The target is a DUF1059 domain-containing protein from Haloferacales, and the sequence used here may be just one domain of it.

Target sequence: MDRNIVYIGDCLYECGFSVSVGNEDQAVEQLCEHHWDTHRLAIDPLDVSQFLQRRSYHGGRRSTNVSSKGLLS

The site is a largely helical patch where the acidic Asp25, Glu29, Glu33 and Asp37 lie alongside Val28, Cys32, Trp36 and Pro45, with Arg40 and Ala42 contributed by a loop. The binder is a nanobody, numbered sequentially along its chain.

Starting nanobody: EVQLVESGGGQVETGGSLRLSCQASGSTSSIWFTAWFRQRPGKEREFVATIYFSDGKTTYGSSVKGRFTISRDNAKSTVYLQMNSLKPEDTAVYYCYAMSRYGQSWGQGTQVTVSS

All structures and binding effects here are model predictions, and experiments might show something different.

At the start, the nanobody surrounds target Trp36 with Phe33 of CDR1, framework Phe37 and Phe47, Thr50 and Tyr52 of CDR2, and Tyr97 of CDR3. Binder Trp32 and Met99 reach target Pro45, while Lys57 pairs with target Asp37. A script chooses the substitutions, applying them to the current lead, which is initially this design.

Trial 1, Phe33→Arg, is predicted to destabilize the complex severely. In the lead, this CDR1 ring rests against target Glu33 and Trp36; with arginine, no reliable binding mode emerges. A positive charge might seem suited to Glu33, but the position probably needs a nonpolar surface against the tryptophan.

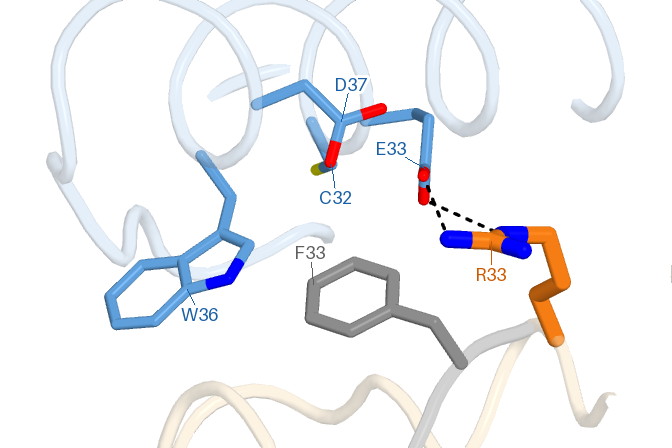
Phe33→Arg near target Cys32, Glu33, Trp36 and Asp37, with the old side chain gray, the new one orange and target residues blue. Each close-up shows one of several predicted models, with close polar atoms joined by dashes; only those that persist from model to model count as bonds in the text.

Trial 2, Tyr52→Asn + Gly103→Tyr, ranks far worse. Tyr52 lies against target Glu33, Trp36 and Asp37 and hydrogen-bonds to Asp37, whereas Gly103 in CDR3 only grazes target Pro45. The variant cannot be placed with confidence. Asparagine may be too short, or the new tyrosine too bulky, and the effects cannot be separated.

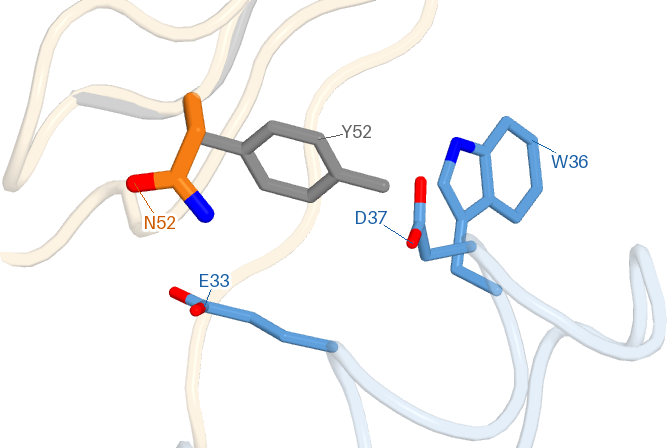
Tyr52→Asn laid onto the earlier design's pose, with target Glu33, Trp36 and Asp37.

In trial 3, Lys57→Arg + Arg101→Gly, computed binding goes down sharply. Lys57 in CDR2 forms a salt bridge with target Asp37, and Arg101 in CDR3 lightly brushes target Asp25 and Pro45. The variant's position is uncertain. Arginine preserves the charge at 57, so the likelier cause is glycine, which removes a positive charge and may loosen the loop.

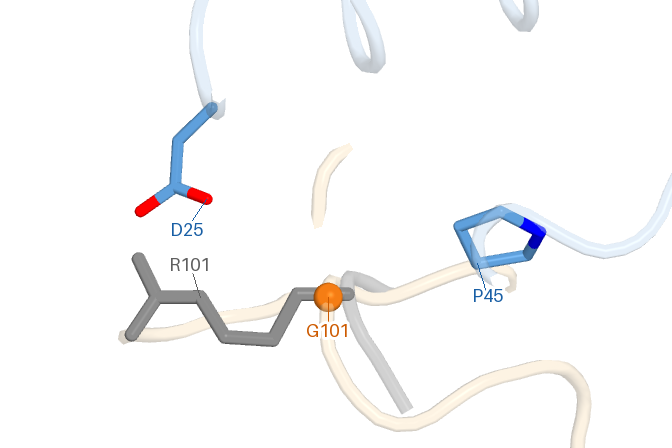
Arg101→Gly beside target Asp25 and Pro45.

With Ser54→Arg + Lys57→Arg in trial 4, predicted affinity increases. Ser54 in CDR2 hardly reaches target Glu29 and Glu33, but the longer arginine forms a salt bridge with Glu33. Arg57 maintains the bridge to target Asp37. The added charge pair plausibly explains the gain, though neither substitution is tested alone. Both carry forward into the new lead.

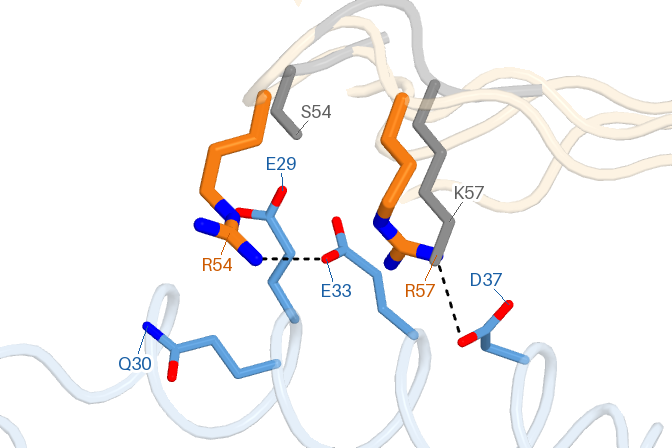
Ser54→Arg + Lys57→Arg with target Glu29, Gln30, Glu33 and Asp37.

Trial 5, Phe53→His + Met99→Phe, is predicted to stabilize the complex. Position 53 in CDR2 has no lasting target contact with either residue. In CDR3, Met99 touches target Ala42 and Pro45, and phenylalanine keeps these while adding Cys32, suggesting that a broad ring fills this nonpolar patch more fully. The pair joins the current lead.

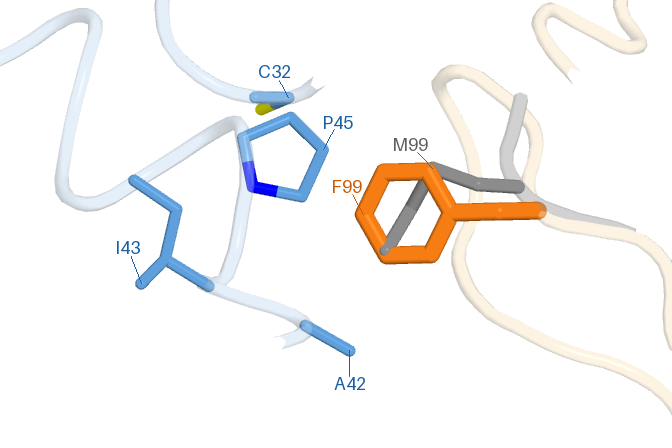
Met99→Phe among target Cys32, Ala42, Ile43 and Pro45.

Trial 6, Tyr97→Leu + Arg101→Asn, is expected to give a much weaker binder. In the current lead, Tyr97 leans on target Trp36, and Arg101 now forms a salt bridge with target Asp25. The variant lacks both the aromatic ring and the charge and has no dependable pose. Either loss could be responsible.

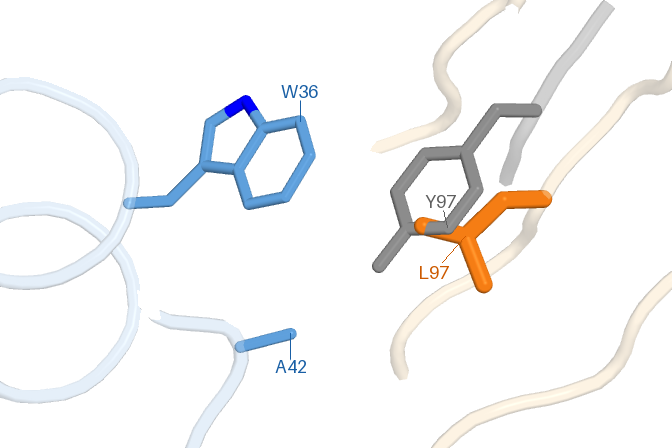
Tyr97→Leu next to target Trp36 and Ala42.

The reversion Phe99→Met in trial 7 ranks worse. Methionine still meets target Ala42 and Pro45 but gives up Cys32. Because His53 remains, this isolates position 99 and supports phenylalanine as a source of the gain in trial 5. Phe99 stays.

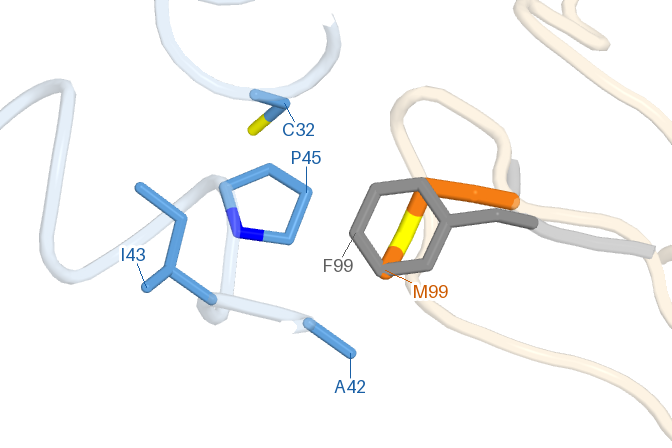
Phe99→Met with target Cys32, Ala42, Ile43 and Pro45.

For trial 8, Phe33→Ile + Tyr52→Arg, predicted affinity decreases steeply. Both original rings contact target Glu33 and Trp36, and Tyr52 also hydrogen-bonds to Asp37. The variant has no well-defined placement. Stripping aromatic surface from beside Trp36 probably costs more than an arginine near the acids can return, though the individual effects are unknown.

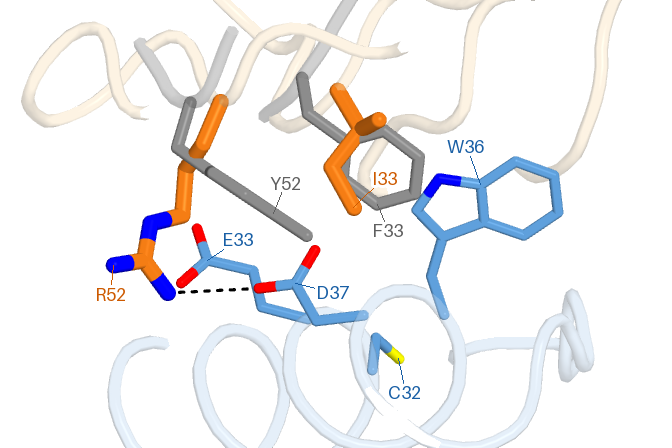
Phe33→Ile + Tyr52→Arg facing target Cys32, Glu33, Trp36 and Asp37.

Trial 9, Phe33→Leu + Arg101→Glu, is predicted to destabilize the complex greatly. Leucine replaces the ring against target Glu33 and Trp36, while glutamate puts a negative charge where Arg101 pairs with target Asp25. No convincing arrangement is found. Poorer packing and charge repulsion are both plausible causes.

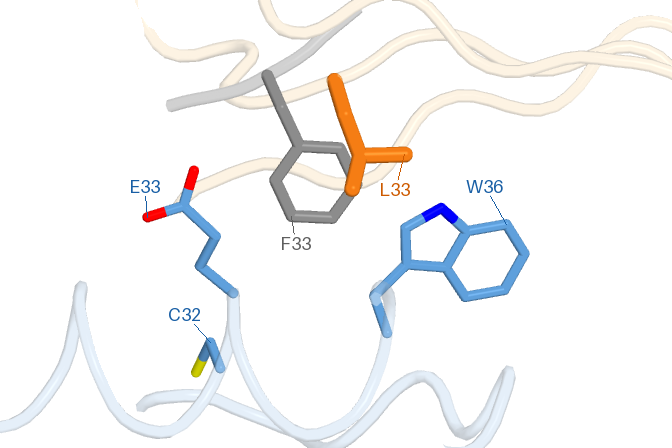
Phe33→Leu near target Cys32, Glu33 and Trp36.

In trial 10, Phe99→Asp, computed binding goes far down. The ring covers target Cys32, Ala42 and Pro45, and the aspartate variant has no trustworthy pose. A short, charged side chain would cover little of this patch and would be costly to remove from water, which may explain why it fares so much worse than methionine.

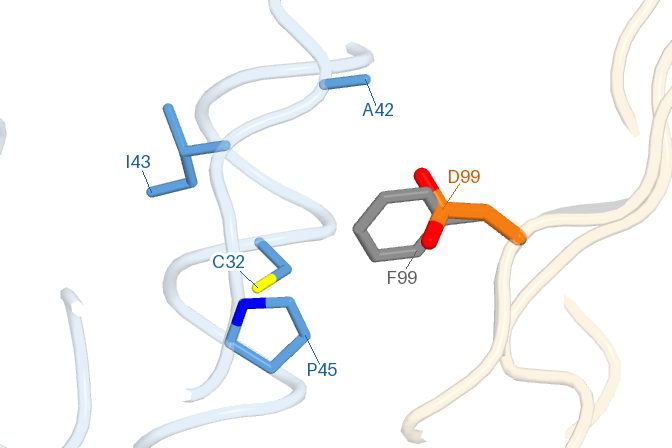
Phe99→Asp laid onto the earlier design's pose, with target Cys32, Ala42, Ile43 and Pro45.

Trial 11, Tyr97→Trp, is expected to produce a stronger binder. The larger ring system retains target Trp36 and extends to Ala42, and binder Phe33 picks up target Cys32. The gain seems to come from closer nonpolar packing across the middle of the site. Trp97 becomes part of the current lead.

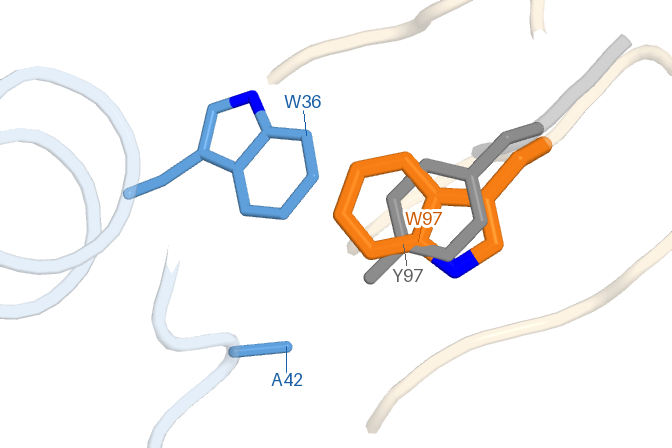
Tyr97→Trp beside target Trp36 and Ala42.

With Arg54→Lys in trial 12, predicted affinity decreases. Arg54 by now lies along target Glu29 as well as bridging to Glu33. Lysine keeps the salt bridge but loses Glu29, and binder Thr50 stops packing against target Trp36. Arginine's broad, flat tip apparently offers something beyond charge, and it is retained.

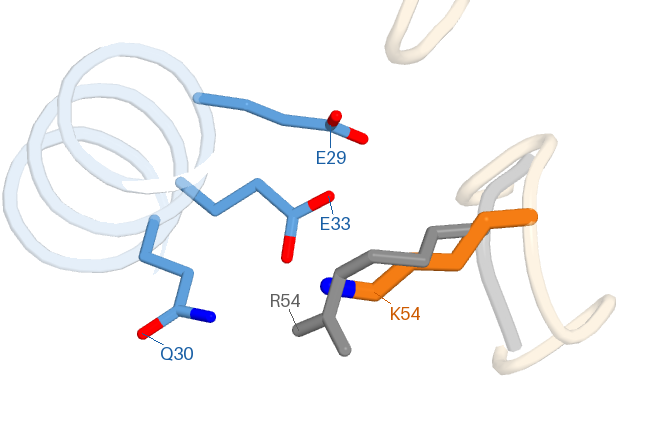
Arg54→Lys with target Glu29, Gln30 and Glu33.

Trial 13, Tyr52→Met, ranks far worse. Methionine still touches target Glu33 and Asp37, but the hydrogen bond to Asp37 and the contact with Trp36 disappear, as does the packing of binder Thr50 on Trp36. A flexible side chain with no hydrogen-bond donor appears to be a poor substitute for the polar ring.

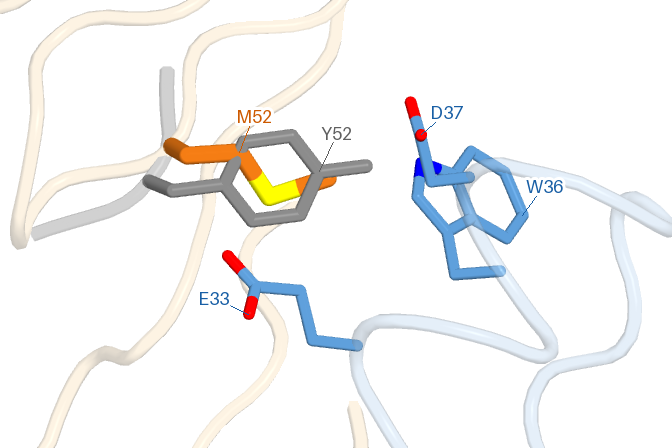
Tyr52→Met against target Glu33, Trp36 and Asp37.

Trial 14, Thr50→Tyr + Arg101→Gln, is predicted to destabilize the complex heavily. The small Thr50 both touches and hydrogen-bonds to target Trp36, and Arg101 pairs with target Asp25. The variant cannot be positioned reliably. Tyrosine may crowd Trp36, and neutral glutamine cannot form a salt bridge, so both remain suspects.

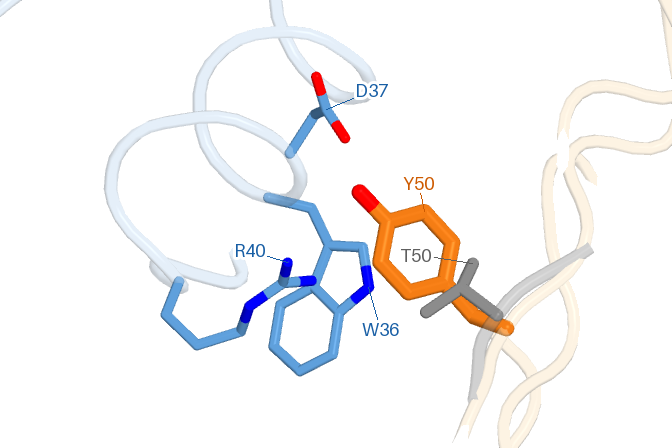
Thr50→Tyr laid onto the earlier design's pose, with target Trp36, Asp37 and Arg40.

In trial 15, Phe33→Tyr, computed binding drops sharply. Phe33 nestles among target Cys32, Glu33 and Trp36, and adding just a hydroxyl leaves the binding mode unresolved. The space may be too tight for the extra atom or lack a partner for it. Aromatic character alone is evidently insufficient.

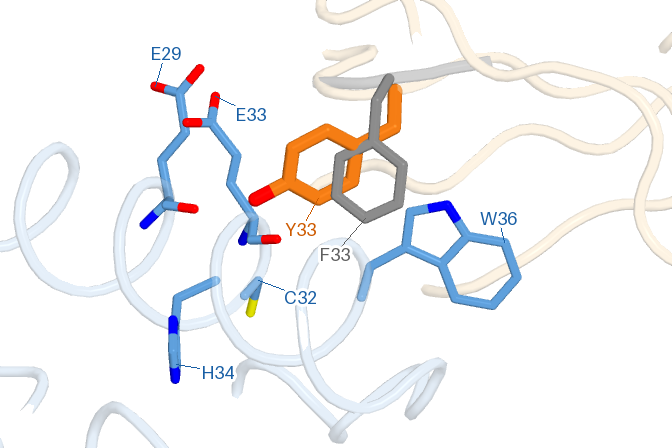
Phe33→Tyr laid onto the earlier design's pose, with target Glu29, Cys32, Glu33, His34 and Trp36.

Trial 16, Trp32→Phe, ranks about the same. The smaller CDR1 ring holds on to target Val28, Glu29 and Cys32 while losing Pro45. That contact seems dispensable, perhaps because binder Phe99 also covers the proline. With no clear gain, the lead keeps Trp32.

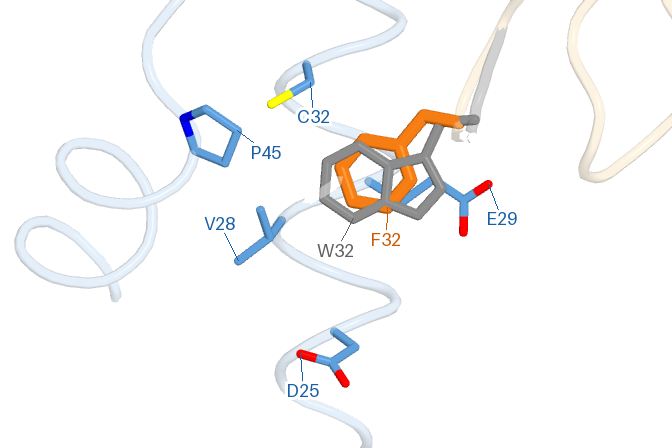
Trp32→Phe with target Asp25, Val28, Glu29, Cys32 and Pro45.

Trial 17, Tyr52→His + Arg57→Ala, leaves predicted affinity essentially unchanged. Histidine loses target Trp36 but preserves the contacts with Glu33 and Asp37, including the hydrogen bond. Alanine gives up the salt bridge to Asp37, while binder Thr59 newly touches Asp37 and hydrogen-bonds to target Arg40, possibly compensating. Since histidine and methionine both lose Trp36, the hydrogen bond or the ring itself may be what counts at 52, although the second substitution blurs the comparison. Neither is carried forward.

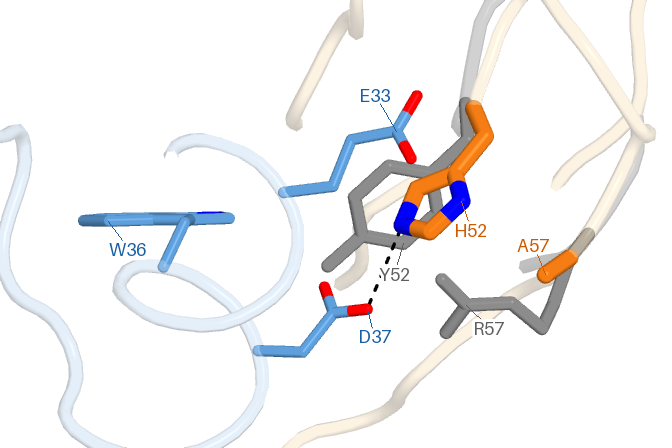
Tyr52→His + Arg57→Ala near target Glu33, Trp36 and Asp37.

Trial 18, Phe33→Leu, is expected to yield a far weaker binder. Without the ring against target Cys32, Glu33 and Trp36, no credible pose is found. Leucine is nonpolar but branched, so shape probably matters. It is damaging on its own here, which means trial 9 says little about glutamate at 101.

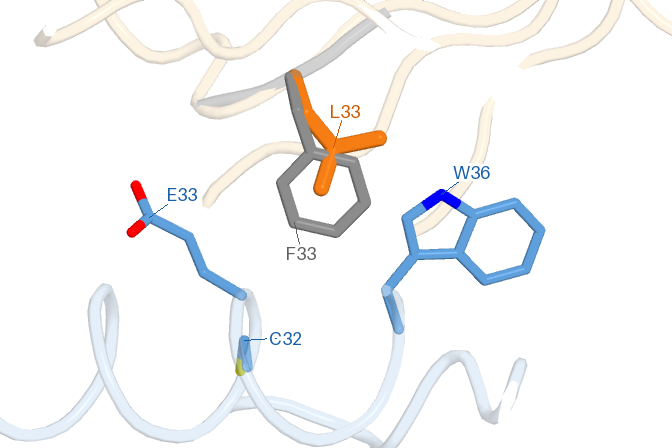
Phe33→Leu laid onto the earlier design's pose, with target Cys32, Glu33 and Trp36.

With Phe33→Met in trial 19, computed binding goes down a long way. Methionine reaches the same target residues, Cys32, Glu33 and Trp36, although binder Trp97 loses target Ala42. The contacts alone hardly explain so large a drop. A rigid, flat ring may fit more closely and brace its neighbors.

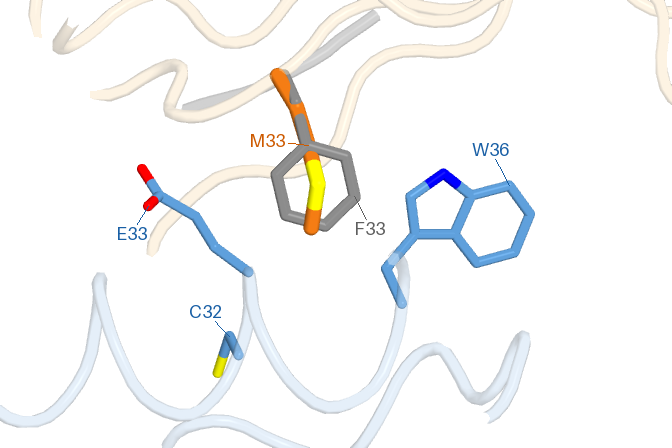
Phe33→Met among target Cys32, Glu33 and Trp36.

The best design overall is the lead from trial 11, carrying Phe53→His + Ser54→Arg + Lys57→Arg + Tyr97→Trp + Met99→Phe. It ranks far better than the start, and its interface is predicted with confidence.

Final nanobody: EVQLVESGGGQVETGGSLRLSCQASGSTSSIWFTAWFRQRPGKEREFVATIYHRDGRTTYGSSVKGRFTISRDNAKSTVYLQMNSLKPEDTAVYYCWAFSRYGQSWGQGTQVTVSS

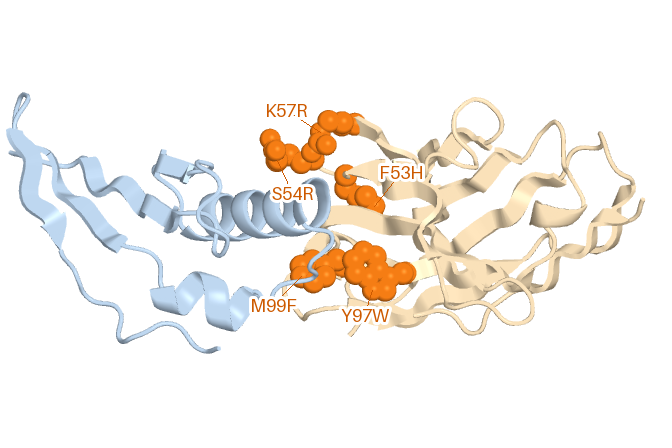
The whole final complex, with the target pale blue, the binder pale orange and side chains that differ from the start as orange spheres.

Against this target, the predictions favor closely fitted aromatic rings around Trp36 and the nonpolar patch of Cys32, Ala42 and Pro45. Binder position 33 is the most demanding, with phenylalanine far ahead of arginine, tyrosine, leucine and methionine. Tryptophan is preferred at 97 and phenylalanine at 99, while 32 accepts either. Position 52 appears to need a ring that can hydrogen-bond to target Asp37. Binder Phe37, Phe47 and Thr50 complete the enclosure of Trp36, but none is tested individually.

Along the acidic side of the site, the predictions favor arginine over lysine at binder position 54, facing target Glu29 and Glu33. Arg101 opposite target Asp25 is prudent to keep, since every variant without it ranks far worse, though each also carries another substitution. The bridge from Arg57 to target Asp37 looks more replaceable, at least alongside His52. The changes to avoid are putting charge into the nonpolar center, trading its rings for flexible or branched chains, and adding even a hydroxyl to Phe33.